The target is the putative beta-lactamase-inhibitor-like PepSY-like domain-containing protein from Rikenellaceae.

Target sequence: MVFATEGVKRNAMKKLFIFSLLLLSLSALANDGRPIGQEQLPATARQFIEKYYPNTVVTLARVEGMSIMHREYEVVLSDATRIEFRGNGEWQQVDSREPLPQGIVPREIASYVAERFPRERIVGIERDRYHYEVALESGAELQFDSRFRLTDIDD

Starting minibinder sequence: MTEAEREEYAQLFGFWVAELRSHLEAAGDRERMARVEAVIREVEERPDDQEAYLDGMNRLSDIMDEFERSQ

Backbone model:
Amino acid sequence: MVFATEGVKRNAMKKLFIFSLLLLSLSALANDGRPIGQEQLPATARQFIEKYYPNTVVTLARVEGMSIMHREYEVVLSDATRIEFRGNGEWQQVDSREPLPQGIVPREIASYVAERFPRERIVGIERDRYHYEVALESGAELQFDSRFRLTDIDD
Amino acid sequence: MTEAEREEYAQLFGFWVAELRSHLEAAGDRERMARVEAVIREVEERPDDQEAYLDGMNRLSDIMDEFERSQ
Repeated sequence: MVFATEGVKRNAMKKLFIFSLLLLSLSALANDGRPIGQEQLPATARQFIEKYYPNTVVTLARVEGMSIMHREYEVVLSDATRIEFRGNGEWQQVDSREPLPQGIVPREIASYVAERFPRERIVGIERDRYHYEVALESGAELQFDSRFRLTDIDD
Repeated sequence: MTEAEREEYAQLFGFWVAELRSHLEAAGDRERMARVEAVIREVEERPDDQEAYLDGMNRLSDIMDEFERSQ
């Protein structure tokens, strides 16, 4: 009798389920986002773009979310950089084809990557209240906790 | 921070307060209401400080998240 172990099947189904939820969430975001002008972005978001991407123009801005506290903004810049902002205008995710400008990634994380992956540059970062995730040029992803300690590497 | 930016931050903060209050009042959540009032006082003590508005809004978000989990 040949059956896959129940533990292995359940882990694979959980990963597929989580992945499907992420894909559905991305699809829903793309479908529900309303185009807006860049002047409708919160002041903090406009300041971020001016500071770190002064030589770009905003090619797309969208807002999503039913309530003012839960709304999110998505911005695409002329260099294809994508930025997600919270409703108060603080950045939540930055993804670029190029290395991120100095000052976006916390110094502790940038130092860790420079020491452990000296040939790679950080091209993406995402944060919430509990952790950071950075993406390297190779496609490797590193996760750090709120005290900037490495908690996972997904290469 | 310019005067126009200050007005924008104050307006946005006020909208967040109003939304959170409406939920807490409907639920009769007096303890979280008191925490919201404390956030308001701390922000109003630094009306020219951009970080005070952002910190205040982040604290309001935490209160909202806690409230939503408790429902």

All structures, and the effect of each sequence change, are computed predictions rather than measurements.

Engineered into the starting design, the Y9E replacement is predicted to loosen binding greatly. In the binder's first helix, Y9 rests against target A43 and hydrogen-bonds to T44 and Q47. The variant has no reliable docking arrangement, so its contacts are unknown, but a carboxylate is plausibly a poor substitute for a ring beside the methyl group of A43. The starting design remains the current lead.

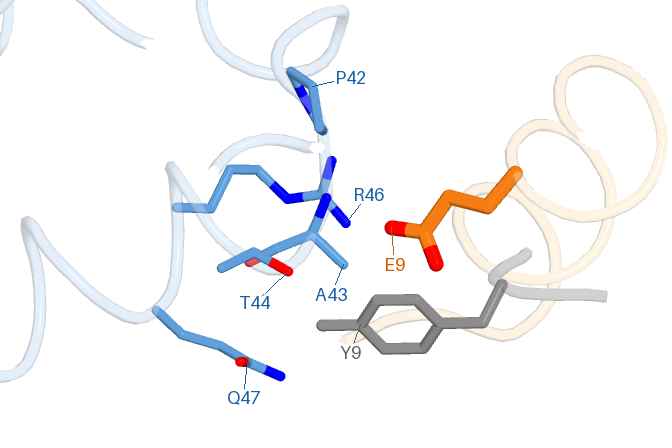
Y9E overlaid on the earlier pose, with the old side chain in gray, the new one in orange, and target P42, A43, T44, R46 and Q47 in blue. These views use one predicted model apiece and draw its polar contacts as dashes; a bond that most other predictions lack is treated as absent in the text.

When E5K is modeled, the complex is strongly destabilized. Binder E5, a turn earlier in the same helix, hydrogen-bonds to target Q47. Lysine reverses the charge and cannot accept a hydrogen bond from the glutamine amide, which may be why no convincing complex emerges.

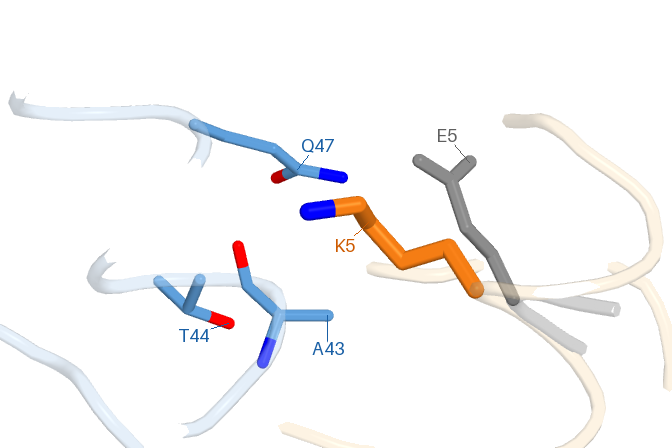
E5K overlaid on the earlier pose, near target A43, T44 and Q47.

The E5D variant is predicted to bind far less tightly than the current lead. Aspartate keeps the negative charge, yet this binder cannot be placed with any certainty either. Charge alone thus seems insufficient: with one methylene fewer, the side chain may fall short of target Q47. E5 is retained.

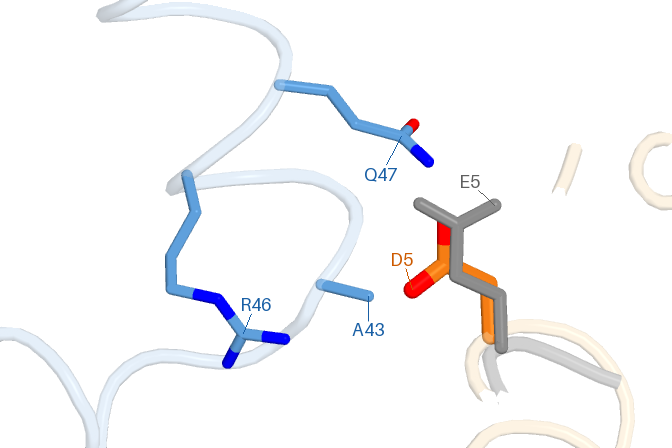
E5D overlaid on the earlier pose, near target A43, R46 and Q47.

Predicted affinity following M64K turns out much lower. In the binder's third helix, M64 lies against target M69, a pairing of two flexible, nonpolar side chains. Lysine has similar reach but ends in a charge that is costly to remove from water. That is a likely cause, although the variant gives no dependable structure to inspect, and M64 stays.

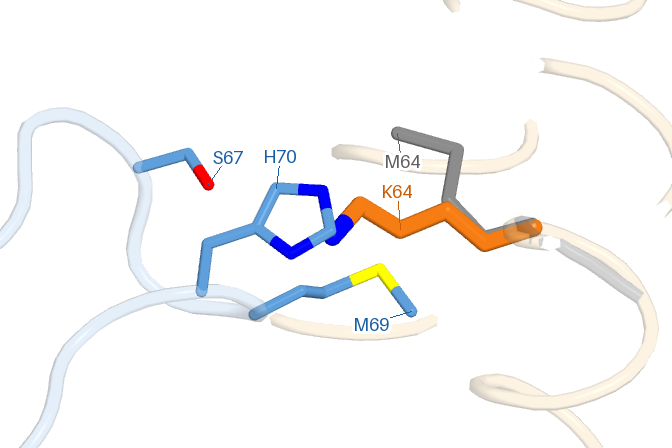
M64K overlaid on the earlier pose, beside target S67, M69 and H70.

The next replacement, L54P, sharply weakens computed affinity. Binder L54 sits in the third helix against target N88 and E90. Proline offers less surface and lacks the backbone NH that a helix needs, so it may disturb both the contact and its scaffold. The variant's binding mode is unresolved, and it is set aside.

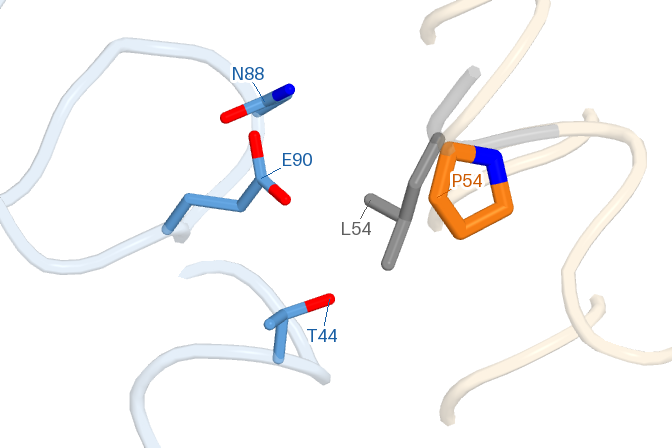
L54P overlaid on the earlier pose, with target T44, N88 and E90.

Introduced into the current lead, D62S is expected to loosen binding severely. Binder D62, also in the third helix, forms a salt bridge with target R129. A neutral serine cannot supply that pairing, and the lack of a well-defined complex suggests that the bridge helps hold this helix on the target. D62 is kept.

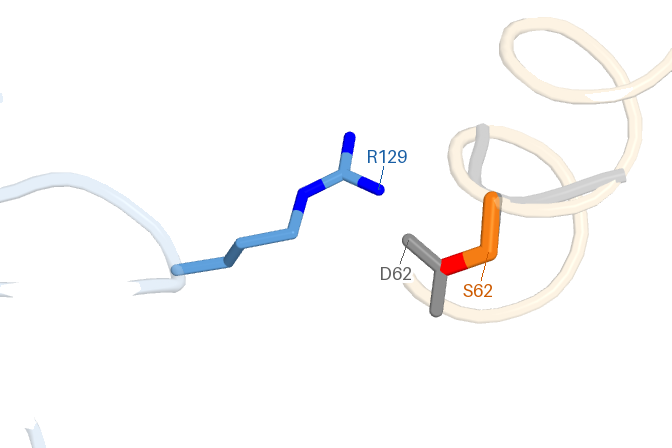
D62S overlaid on the earlier pose, opposite target R129.

When W16F is modeled, the complex is greatly destabilized. From the first helix, the indole of binder W16 spans two target loops, touching I68 and M69 on one and G87 and N88 on the other. Phenylalanine is smaller and has no polar group, and the variant finds no reliable placement. This partly polar site may prefer a ring with a polar edge, although W16 itself shows no hydrogen bond to the target. The current lead is unchanged.

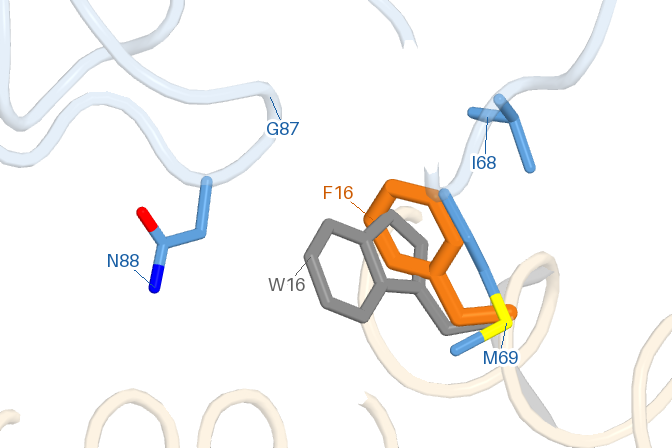
W16F overlaid on the earlier pose, among target I68, M69, G87 and N88.

The L60F variant is computed to bind much less tightly than the current lead. Binder L60, in the third helix, only grazes target M69, and the variant's orientation is uncertain, so the contacts do not explain the loss. The larger ring might crowd the binder's own helices. Leucine stays.

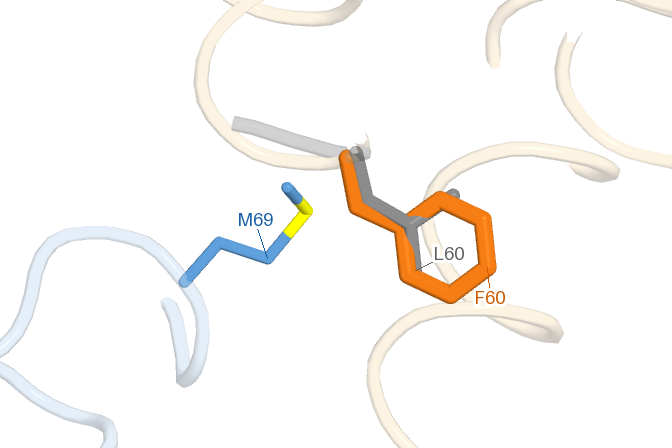
L60F overlaid on the earlier pose, next to target M69.

Modeled affinity following E19Y turns out far lower. Binder E19, in the first helix, hydrogen-bonds to target S67 and to the backbone of I68 and M69, while also lying against those two residues. A carboxylate suits a loop with exposed donors because it can accept several bonds at once. A bulky phenol probably cannot copy that arrangement, and the variant, with no credible docked structure, is dropped.

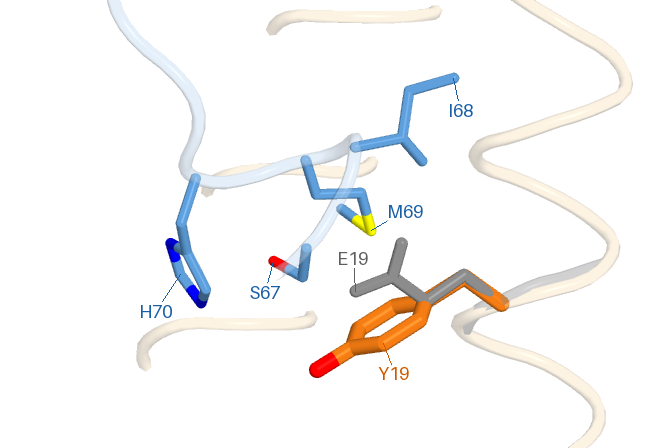
E19Y overlaid on the earlier pose, along target S67, I68, M69 and H70.

In the following round, W16Y improves predicted affinity. Y16 still touches target I68 and M69, but trades the indole's packing against G87 and N88 for a hydrogen bond to the N88 backbone. Elsewhere, binder L20 comes to rest on target M69, while binder Y9 loses its bond to Q47, E19 its packing against I68, and S61 its bond to R86. Since tyrosine differs from phenylalanine only by a hydroxyl, the new backbone bond is the likely reason they fare so differently. This variant becomes the current lead.

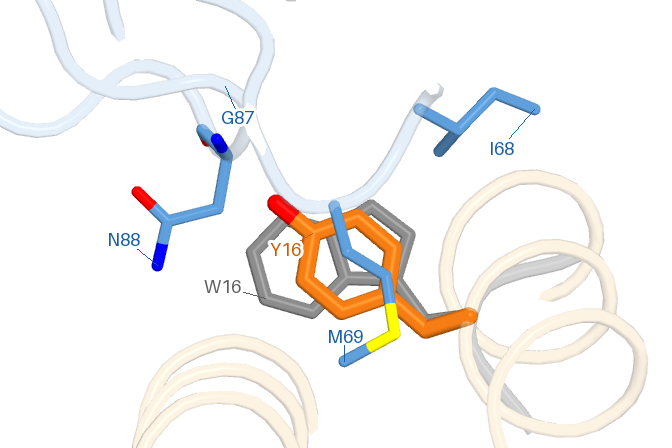
W16Y among target I68, M69, G87 and N88.

Built into this new lead, F15Y is predicted to leave binding about as it is. Either ring, projecting from the binder's first helix, leans on target I68. Here the added hydroxyl finds no partner on the target and apparently contributes little, so the replacement is not carried forward.

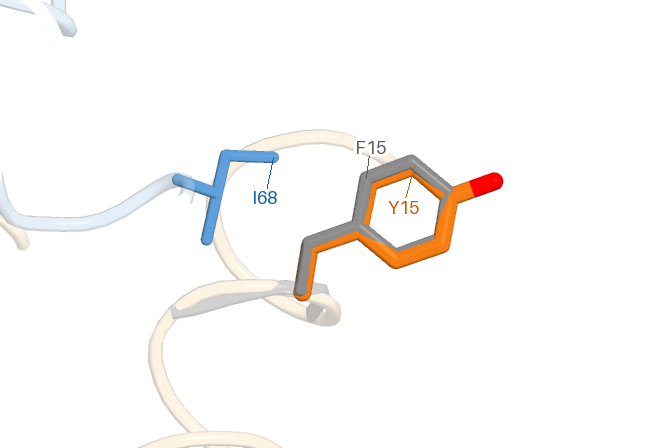
F15Y beside target I68.

When N58D is modeled, the complex is heavily destabilized. In the third helix, binder N58 hydrogen-bonds to target R86, N88 and E90. Aspartate keeps the bond to N88 and forms a salt bridge with R86, but puts a negative charge close to E90. That repulsion appears to dominate, even though binder E19 regains its packing against target I68 and binder E51 no longer sits near the like charge of E90. An amide, able to donate as well as accept, seems better suited to neighbors of mixed charge, and N58 stays.

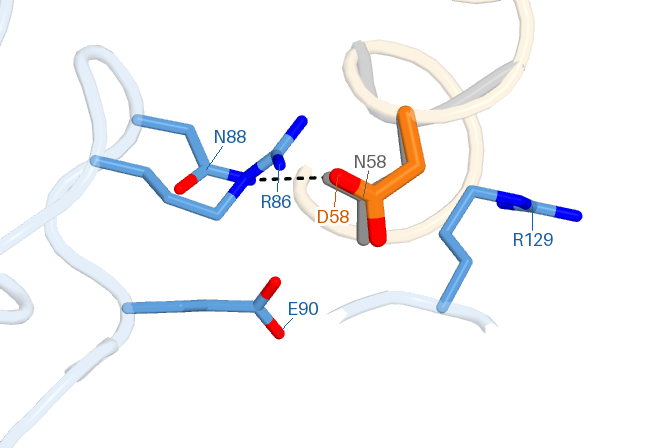
N58D with target R86, N88, E90 and R129.

The S61H variant is expected to bind far less tightly than the current lead. Binder S61, in the third helix, now makes only glancing contact with target M69 and R86, too little to explain the result. The variant yields no trustworthy complex, perhaps because an imidazole needs more room than this position offers. Serine is retained.

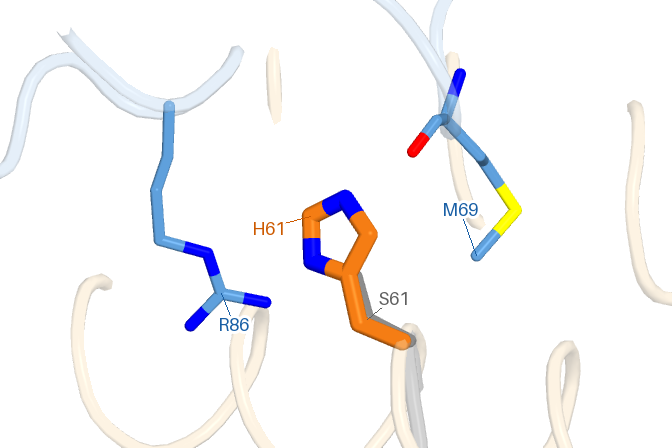
S61H overlaid on the earlier pose, near target M69 and R86.

Computed affinity following F15L turns out higher. Binder L15 meets target I68 as the phenylalanine does, and no contact is gained or lost to account for the improvement. A branched aliphatic side chain may simply fit the isoleucine, or its own helix, better than either aromatic ring. F15L joins W16Y in the current lead.

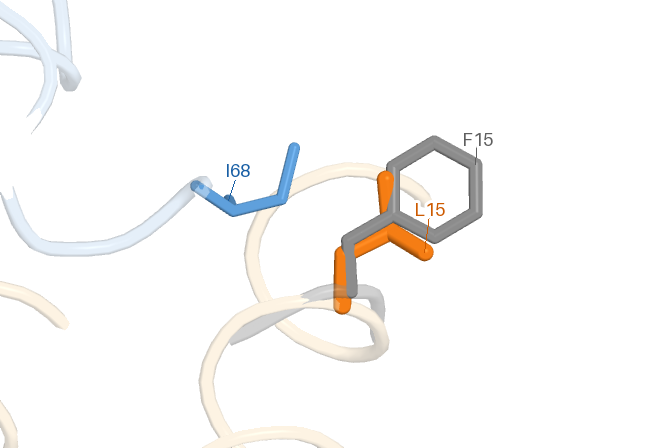
F15L beside target I68.

Back at position 9, Y9I improves predicted affinity. Isoleucine keeps the contact with target A43 and gives up the tyrosine's hydrogen bonds to T44. Binder Q50 now bonds to T44 instead, and binder E5 settles against A43 and Q47, though binder E19 loses its bond to the M69 backbone. Taken with Y9E, this suggests that position 9 needs nonpolar surface more than hydrogen bonds, and that a smaller side chain lets its neighbors approach. Y9I is added to the current lead.

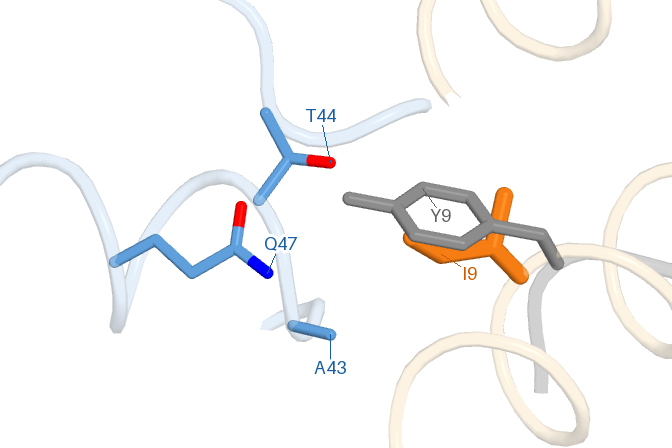
Y9I with target A43, T44 and Q47.

Engineered into the current lead, Y16D is predicted to loosen binding drastically. The binder loses the ring that covers target I68 and M69, along with the hydroxyl that reaches the N88 backbone. A short, charged aspartate can presumably serve neither role, and no clear binding mode is found. Y16 remains.

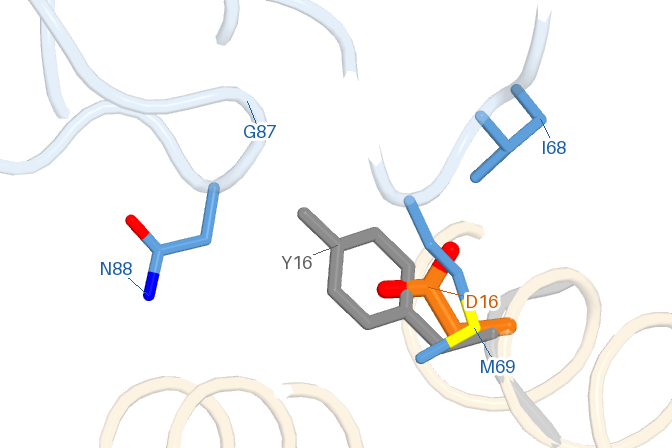
Y16D overlaid on the earlier pose, among target I68, M69, G87 and N88.

When L12Y is modeled, the complex is severely destabilized. Binder L12, in the first helix, nestles against target I68 and N88, a turn away from Y16. The variant cannot be docked reliably, possibly because a long, rigid ring overfills the space between the two target loops. The replacement is discarded.

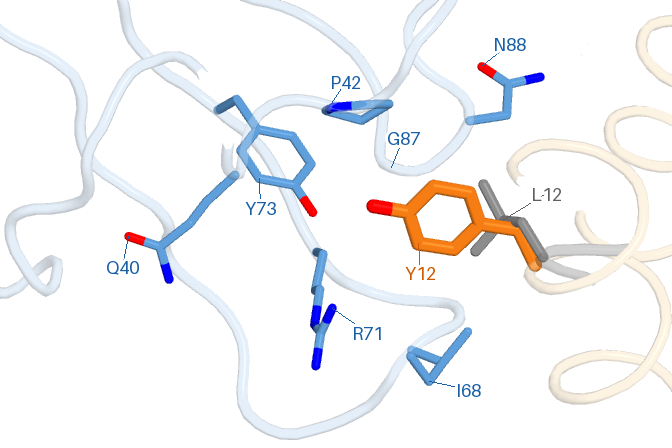
L12Y overlaid on the earlier pose, with target Q40, P42, I68, R71, Y73, G87 and N88.

The best design overall carries Y9I, F15L and W16Y. It is predicted to bind far better than the starting design, and its interface is modeled with confidence.

Final sequence: MTEAEREEIAQLFGLYVAELRSHLEAAGDRERMARVEAVIREVEERPDDQEAYLDGMNRLSDIMDEFERSQ

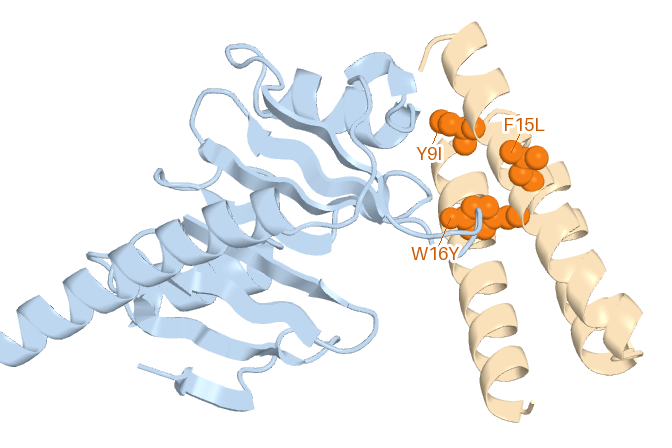
The whole final complex, with the target in pale blue, the binder in pale orange, and the side chains that differ from the start as orange spheres.

The predictions favor a binder that surrounds target I68 and M69 with nonpolar side chains, here L12, L15, L20 and M64, and sets another, I9, against target A43. At binder position 16 they favor a ring with a polar group, above all tyrosine, which covers the nonpolar loop while bonding to the target's N88 backbone.

Around this center, they favor closely matched polar groups on the binder: a glutamate at 5 to reach target Q47, another at 19 for S67 and the adjoining backbone, a neutral amide at 58 for R86, N88 and E90, and an acid at 62 for R129. Binder E8, Q50, M57 and E68 also meet the target in the model, but their importance is untested.

The changes they disfavor are charge at binder positions 9, 16 and 64, phenylalanine at 16, a shorter or positive side chain at 5, an acid at 58, loss of the acid at 62, proline at 54, and bulky rings at 12, 19, 60 and 61.